Engineer: The target is an antitoxin SocA-like Panacea domain-containing protein, possibly just one domain of it, and the binder is a nanobody.

Target sequence: MEIINILYKINSIILSNYILKNYGSMSHLKLQKLLFYCDAYHLAYFDEELIEDRFEAWVHGPVSRIVYGELKDKSILYSDLSYIDNGIDPCEEFSKLASTQKELLIDVLNELSAWTGLELETVVHKEYPWIEARRGYALGDKCSVNISKEITKLFYKKELNVRN

Starting nanobody: QVKLQESGGGLVQPGESLTLSCAVSVRNVFFFRFGWYRQAPGKQREMVASITPLGGANYLDSVKGRFTVSRDNTKNTVKLQMNSLKPEDTAIYYCNARRKFPLSDDDYWGQGTQVTVSS

Here is the predicted structure of the unmutated complex.
């Protein structure tokens, strides 16, 4: 018997609210990195994006302009964000994802939410997708180049297949 | 936190087959690389087979073509199909799980299951 697994996307603002609700307050920079890694591992496992957002290669790591625009009046990048109930239950929307998608994302979030935004920044600065998008820019330059989702997919697939 | 339980070992005749199973006590196994290792009396532990999160398998040269590692991510199990068993395959077989994230590298072992191939 064949079971057809249909993969769904989720709105990035809803996913942001899911993360804040279930993993607690965090800096805007940390939230952006958690969103990036959720999409990155989803690309690696399922060959499909999780969210439609593109991530720009900012100095401190990948940033979704959509999420930044929604949250900019609520925070300075280093200030903590907290969940605010806006009448839409992010857990209900998250539940619409396929079970394999939910299991992956929960595992990513459980692991990476334990790390600081600065620790995650240090890691992302060493990884090819962000580095490649910064090609031709000096270390501190403003950069709005989109990080390639194809490069992101291939890089994290390679990381998952590294020999012990 | 992570627990591995091997099963399926036993005593067999040369040329027979066994299937080892490893039950993994986690929510899901997506980020785990699994390995089967063996240790015969008086010898060092050696890797027999490994399987990556995305399903890439690798084998010790002496078991290639005879052993097959597989994983069932929905049942959180890893299996080692051992065909054409030889007396030199006699050992304790251990399941190993390794989880790698950007900032962590965790390593877990089962207690082992005995495989004996009579001469």

Which site are we discussing?

Analyst: A mostly helical surface of the target, including Tyr41, Tyr45, Asp107 and Glu111, together with the chain's end, Leu160 to Asn164. Numbering is sequential along each chain and follows no antibody scheme. Every structure and outcome here is computed, and none is measured.

Engineer: How does the first trial, F30D with L103P, affect binding strength?

Analyst: Predicted strength decreases, so the start remains the running best. The binder trades an aromatic ring for an acid in CDR1 and gains a backbone-restricting proline in CDR3. Neither design docks reliably, so contacts cannot explain the drop.

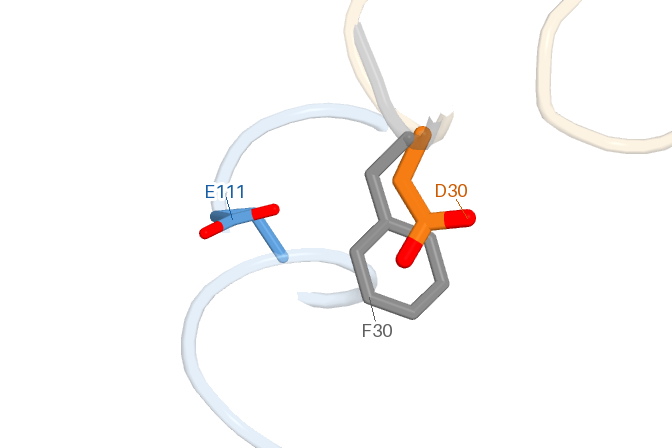
F30D near target Glu111, with the old binder laid onto the new pose; old side chains are gray, new ones orange and target residues blue. Each close-up shows one of several predicted models, with close polar atoms joined by dashes; the discussion ignores those that don't recur across predictions.

Engineer: Would you keep or drop N58T with F101R?

Analyst: Either way, predicted binding hardly shifts, and the start stays. With or without the CDR2 threonine and the CDR3 positive charge, the binder's placement is uncertain.

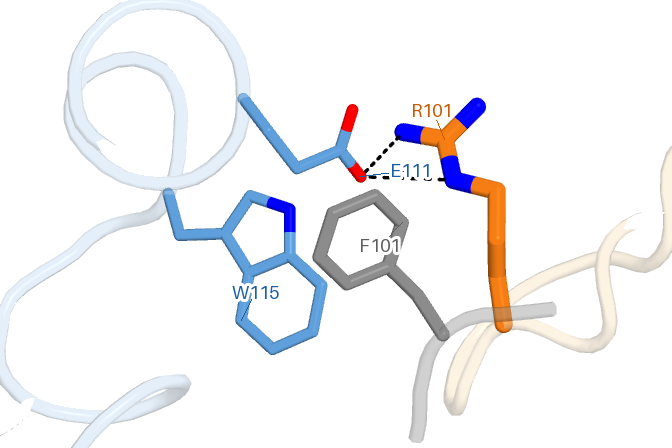
F101R near target Glu111 and Trp115, with the old binder laid onto the new pose.

Engineer: Up, down or flat for the binder edit D107N?

Analyst: Far up, in the prediction, making this the running best. Replacing a CDR3 acid with a neutral amide yields a credible pose, although binder Asn107 makes no consistent target contact. Less negative charge may suit a site with several acids, but that is an inference.

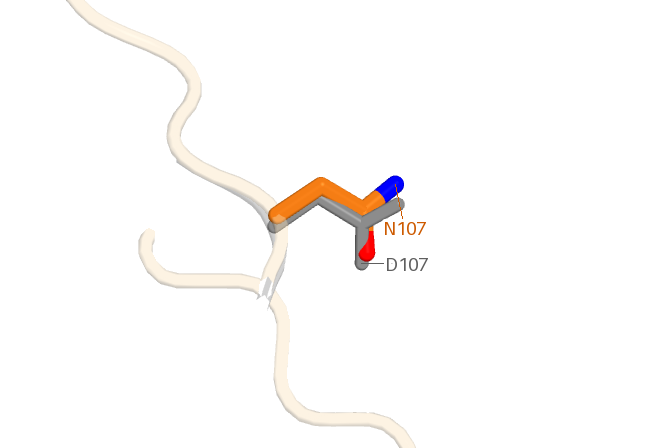
D107N, with no target residue close enough to draw.

Engineer: What would you expect from P53L with F101K?

Analyst: Expect much weaker binding. In the running best, binder Pro53 in CDR2 rests on target Leu160, and binder Phe101 lies against target Glu111 and Trp115. With a bulkier leucine and a charged lysine there, the pose becomes unreliable. Either edit could be responsible.

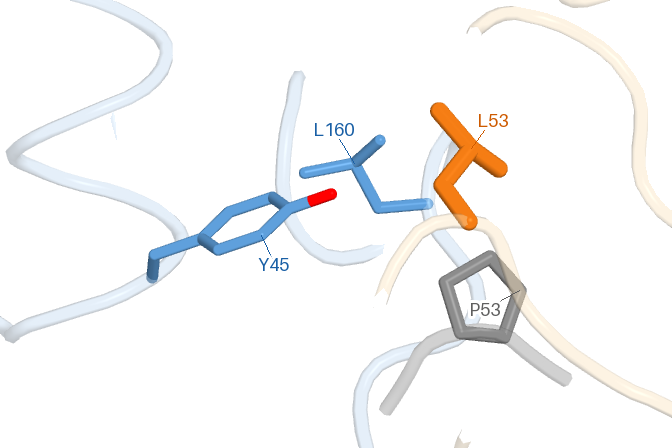
P53L beside target Tyr45 and Leu160.

Engineer: Do P53E, G56D and N58V give the target a stronger partner?

Analyst: No, a far weaker one is predicted, with no dependable pose. Beforehand, binder Pro53 meets target Leu160, binder Gly56 grazes target Asn161, and binder Asn58 hydrogen-bonds to target Arg163. An acid may sit poorly against leucine, and valine's side chain cannot hydrogen-bond, but these effects aren't separated.

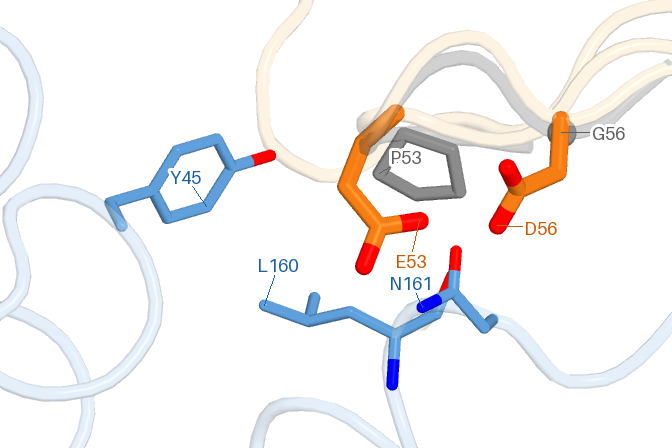
P53E and G56D laid onto the earlier pose, near target Tyr45, Leu160 and Asn161.

Engineer: What is your verdict on P53A alone?

Analyst: Favourable; modelled binding goes up, and the edit carries forward. Binder Ala53 still rests on target Leu160 and adds a hydrogen bond between their backbones. Proline lacks a backbone NH, so alanine plausibly supplies a donor while staying small. Binder Arg33 also shifts its hydrogen bonding from the backbone of target Glu159 and Val162 to that of Arg163.

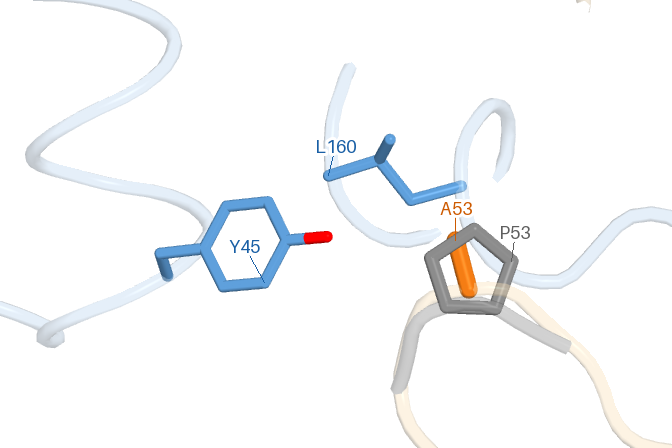
P53A beside target Tyr45 and Leu160.

Engineer: What impact does F101H have?

Analyst: Predicted binding strength decreases sharply. Binder Phe101 now nestles against target Val108, Glu111 and Leu112, whereas histidine contacts Trp115 instead. The smaller, more polar ring probably suits this largely hydrophobic patch less well, and new contacts in CDR1 and CDR2 don't compensate.

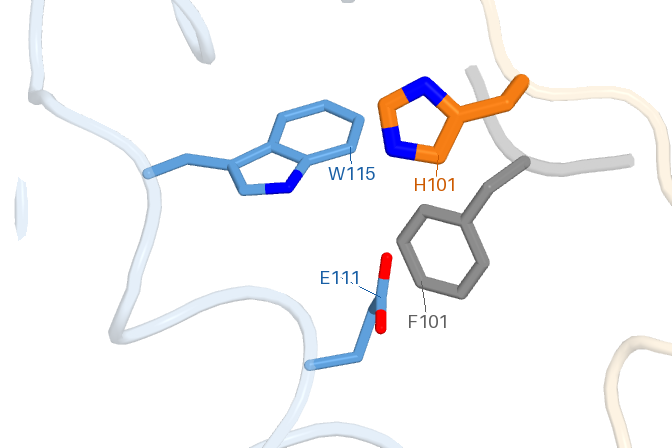
F101H near target Glu111 and Trp115, with the old binder laid onto the new pose.

Engineer: Keep or drop R33K, K100P and L103I?

Analyst: Drop them; computed binding suffers badly, and the placement becomes uncertain. Binder Arg33 in CDR1 normally holds the target's tail, Lys100 forms a salt bridge with target Glu159, and Leu103 lies against target Trp115, Glu119 and Val123. Proline cannot keep that bridge, though the two conservative edits may also cost something.

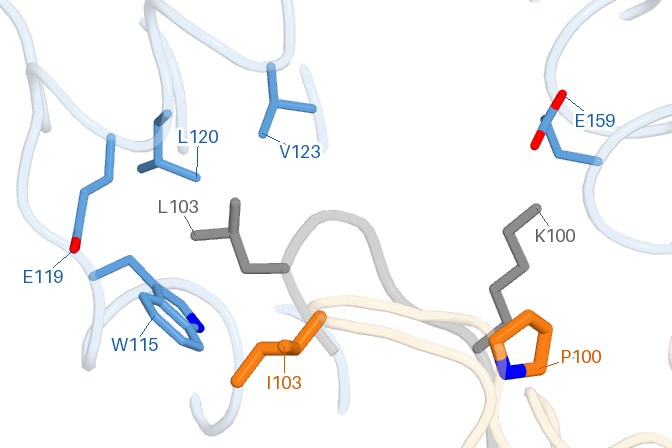
L103I and K100P laid onto the earlier pose, near target Trp115, Glu119, Val123 and Glu159.

Engineer: Up, down or flat for R33N with N58D?

Analyst: Far down, as modelled. Binder Asn33 hydrogen-bonds to the backbone of target Val162 but lacks arginine's packing against Val162 and Asn164. Binder Asp58 only brushes target Arg163, where asparagine sits snugly. A looser hold on the tail may explain the loss.

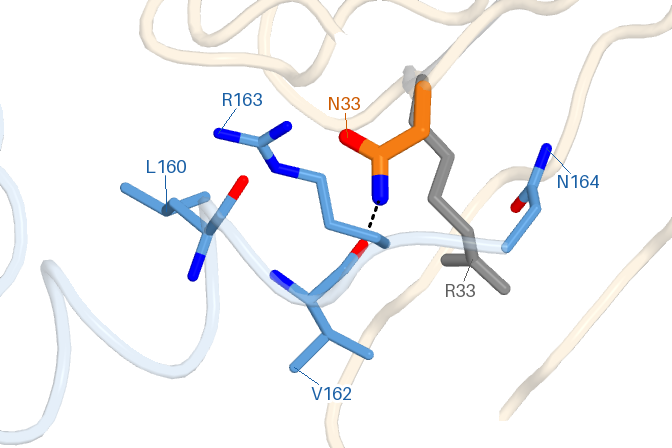
R33N beside target Leu160, Val162, Arg163 and Asn164.

Engineer: What should I expect from F31K, G56L and F101L?

Analyst: Expect far weaker binding, without a trustworthy pose. Binder Phe31 in CDR1 spans target Tyr41, Leu104, Asp107, Val108 and Leu160, a mostly nonpolar surface that probably disfavours lysine. However, the binder also loses its ring at 101 and gains bulk at 56, so the cause isn't isolated.

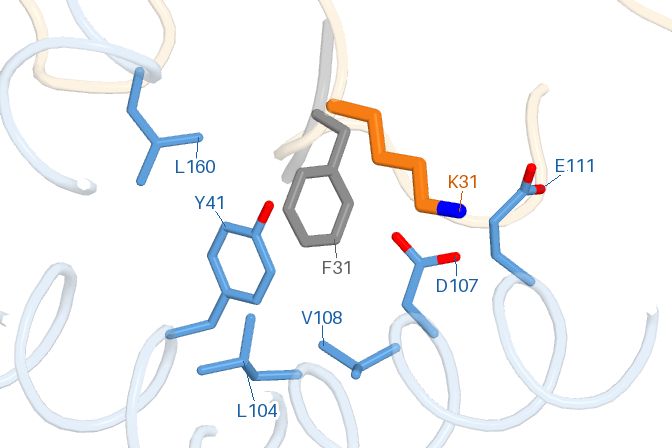
F31K laid onto the earlier pose, near target Tyr41, Leu104, Asp107, Val108 and Leu160.

Engineer: Do S50T, G56Y and L103R make a stronger partner than the running best?

Analyst: No, a much weaker one in the prediction, and it doesn't dock convincingly. Binder Ser50 and Gly56 only skim target Asn161 and Asn164, while binder Leu103 covers target Trp115 and Val123. Crowding near the tail or charge on that hydrophobic surface could be the problem.

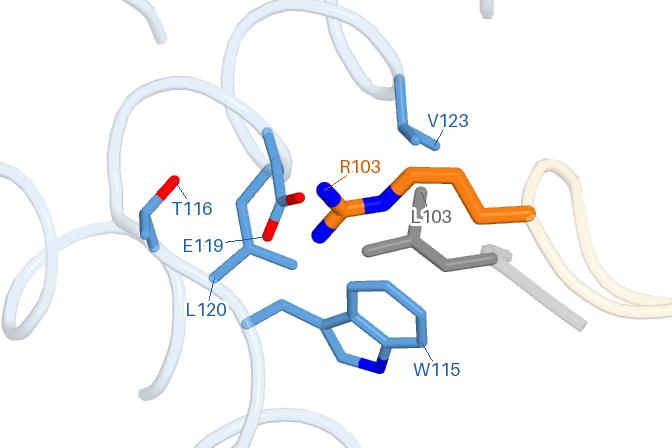
L103R laid onto the earlier pose, near target Trp115, Glu119 and Val123.

Engineer: What verdict do N58D, R98Y and P102M get?

Analyst: Favourable; predicted binding rises, and all three join the running best. Binder Asp58 now forms a salt bridge with target Arg163. In CDR3, Tyr98 leans on target Val162, whereas arginine scarcely reaches target Asn164. Binder Met102 keeps proline's contacts with target Leu112 and Val123 and extends to Trp115. Charge pairing and fuller packing may both help.

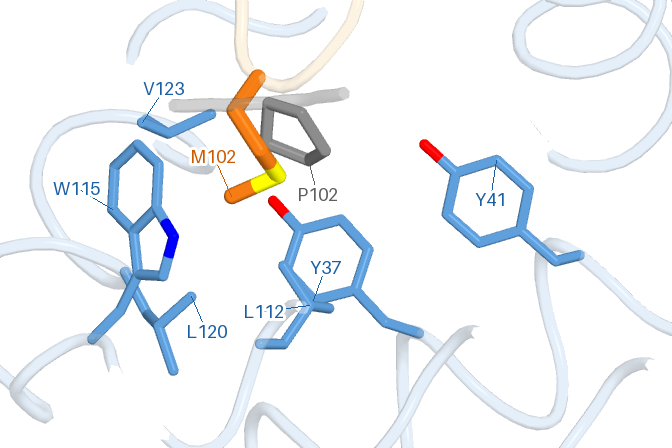
P102M among target Tyr37, Tyr41, Leu112, Trp115, Leu120 and Val123.

Engineer: How do N28G and R33N affect binding strength?

Analyst: Computed strength increases, and both carry forward. Binder Gly28 gives up asparagine's hydrogen bond to target Glu111, but binder Arg27 gains a salt bridge there, and the backbone of binder Val29 and Phe30 bonds to target Asp107. Glycine may let CDR1 settle closer. Binder Asn33 exchanges arginine's bonds to target Arg163 and Asn164 for packing and a backbone bond at Val162. R33N and N58D lose as a pair in the earlier design, so their surroundings appear to matter.

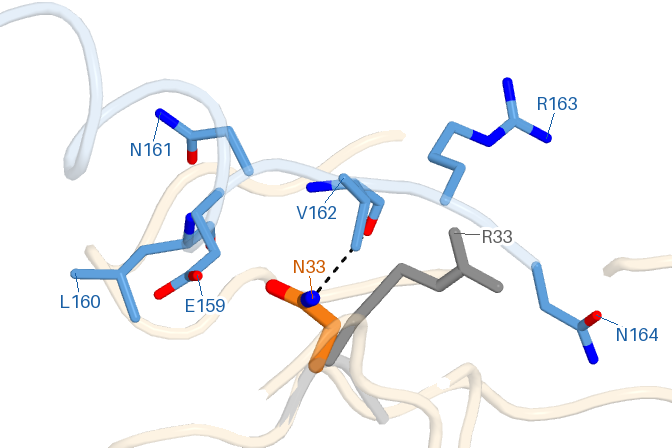
R33N beside target residues Glu159 through Asn164.

Engineer: Would you keep R27K with F101D?

Analyst: Drop it; predicted binding suffers greatly. Binder Lys27 loses arginine's salt bridge to target Glu111. Binder Asp101 puts a negative charge near that same acid, replacing a ring that lies against target Glu111 and Leu112. Both edits plausibly hurt.

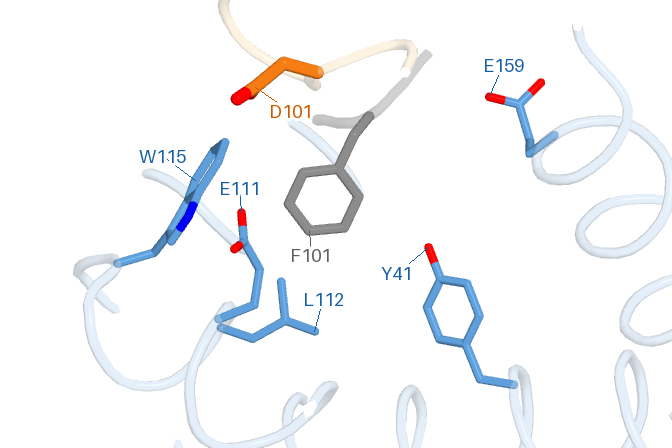
F101D near target Tyr41, Glu111, Leu112, Trp115 and Glu159.

Engineer: Up, down or flat for F30T with G56V?

Analyst: Up, by the prediction, giving a new running best. Binder Thr30 retains phenylalanine's contacts with target Tyr45, Glu103, Leu104 and Asp107, and its hydroxyl adds a hydrogen bond to Asp107. Binder Val56 bonds through its backbone to target Arg163, where glycine has no lasting contact. Either bond could contribute.

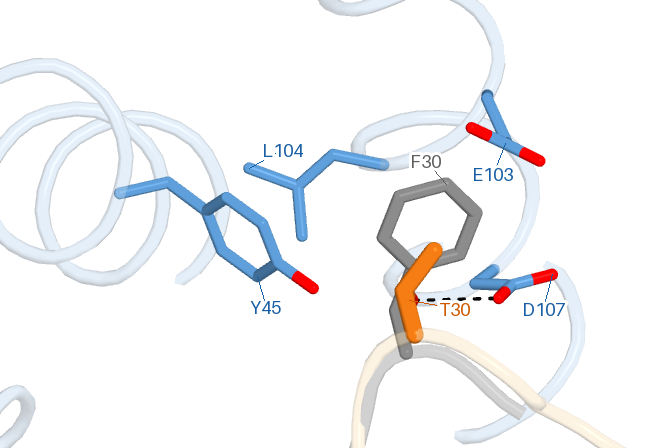
F30T beside target Tyr45, Glu103, Leu104 and Asp107.

Engineer: What would you expect from A57T?

Analyst: Expect roughly unchanged binding, so binder Ala57 stays. Both residues only graze target Arg163 from CDR2, and the added hydroxyl finds no target partner.

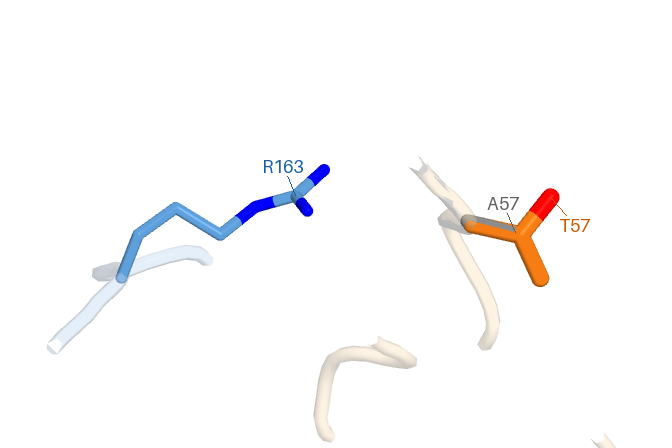
A57T near target Arg163.

Engineer: Does Y98W give the target a stronger partner?

Analyst: No, an about equivalent one is predicted, so binder Tyr98 stays. Tryptophan still lies against target Arg163 and Asn164, and swaps packing on Val162 for a hydrogen bond to its backbone. Binder Tyr37 gains a bond to target Asn164, but binder Ser50 and Val56 lose theirs to target Arg163. The changes seem to cancel.

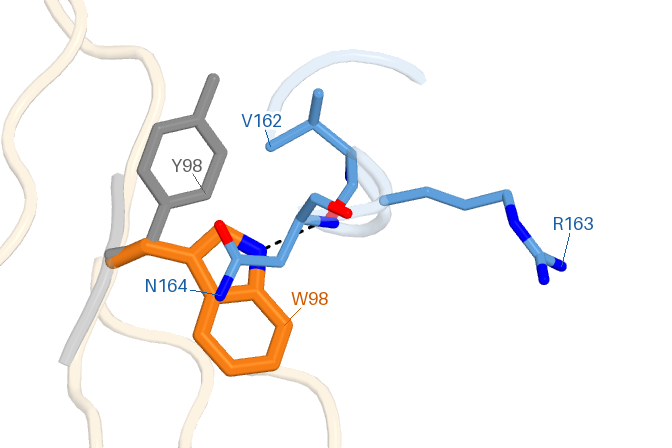
Y98W beside target Val162, Arg163 and Asn164.

Engineer: Which design is best overall?

Analyst: The one carrying N28G, F30T, R33N, P53A, G56V, N58D, R98Y, P102M and D107N. It is predicted to bind far better than the start, with a confidently modelled interface.

Final nanobody: QVKLQESGGGLVQPGESLTLSCAVSVRGVTFFNFGWYRQAPGKQREMVASITALGVADYLDSVKGRFTVSRDNTKNTVKLQMNSLKPEDTAIYYCNAYRKFMLSDDNYWGQGTQVTVSS

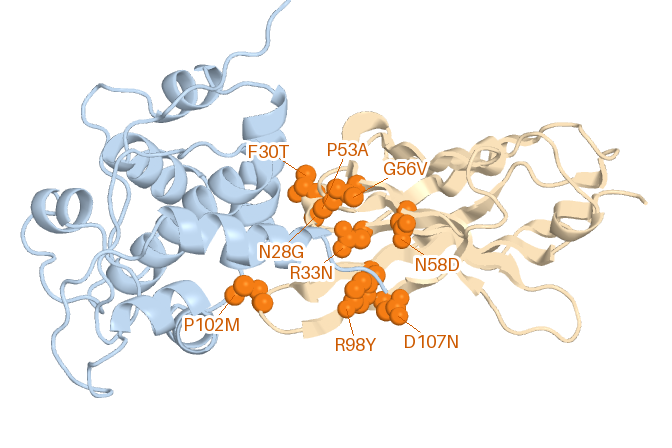
The whole final complex, target pale blue and binder pale orange, with side chains that differ from the start as orange spheres.

Engineer: What does this target want from a binder?

Analyst: On the helices, the predictions favor hydrophobic side chains: binder Phe31 and Phe101 around target Tyr41, Val108 and Leu112, and binder Met102 and Leu103 toward target Val123. The nearby acids suit polar partners, with binder Arg27 and Arg99 pairing with target Glu111, and binder Thr30 bonding to target Asp107.

Along the target's tail, they favor a small residue with a free backbone NH at binder position 53, an aromatic at 98, and hydrogen bonds from binder Asn33, Ser50, Thr52 and the Val56 backbone. Binder position 107 does better as asparagine than aspartate, and ultimately bonds to target Asn164.

They argue against histidine at binder position 101. Less certainly, because those edits come in groups, they also disfavor charge at 31, 101 or 103, and larger side chains at 53.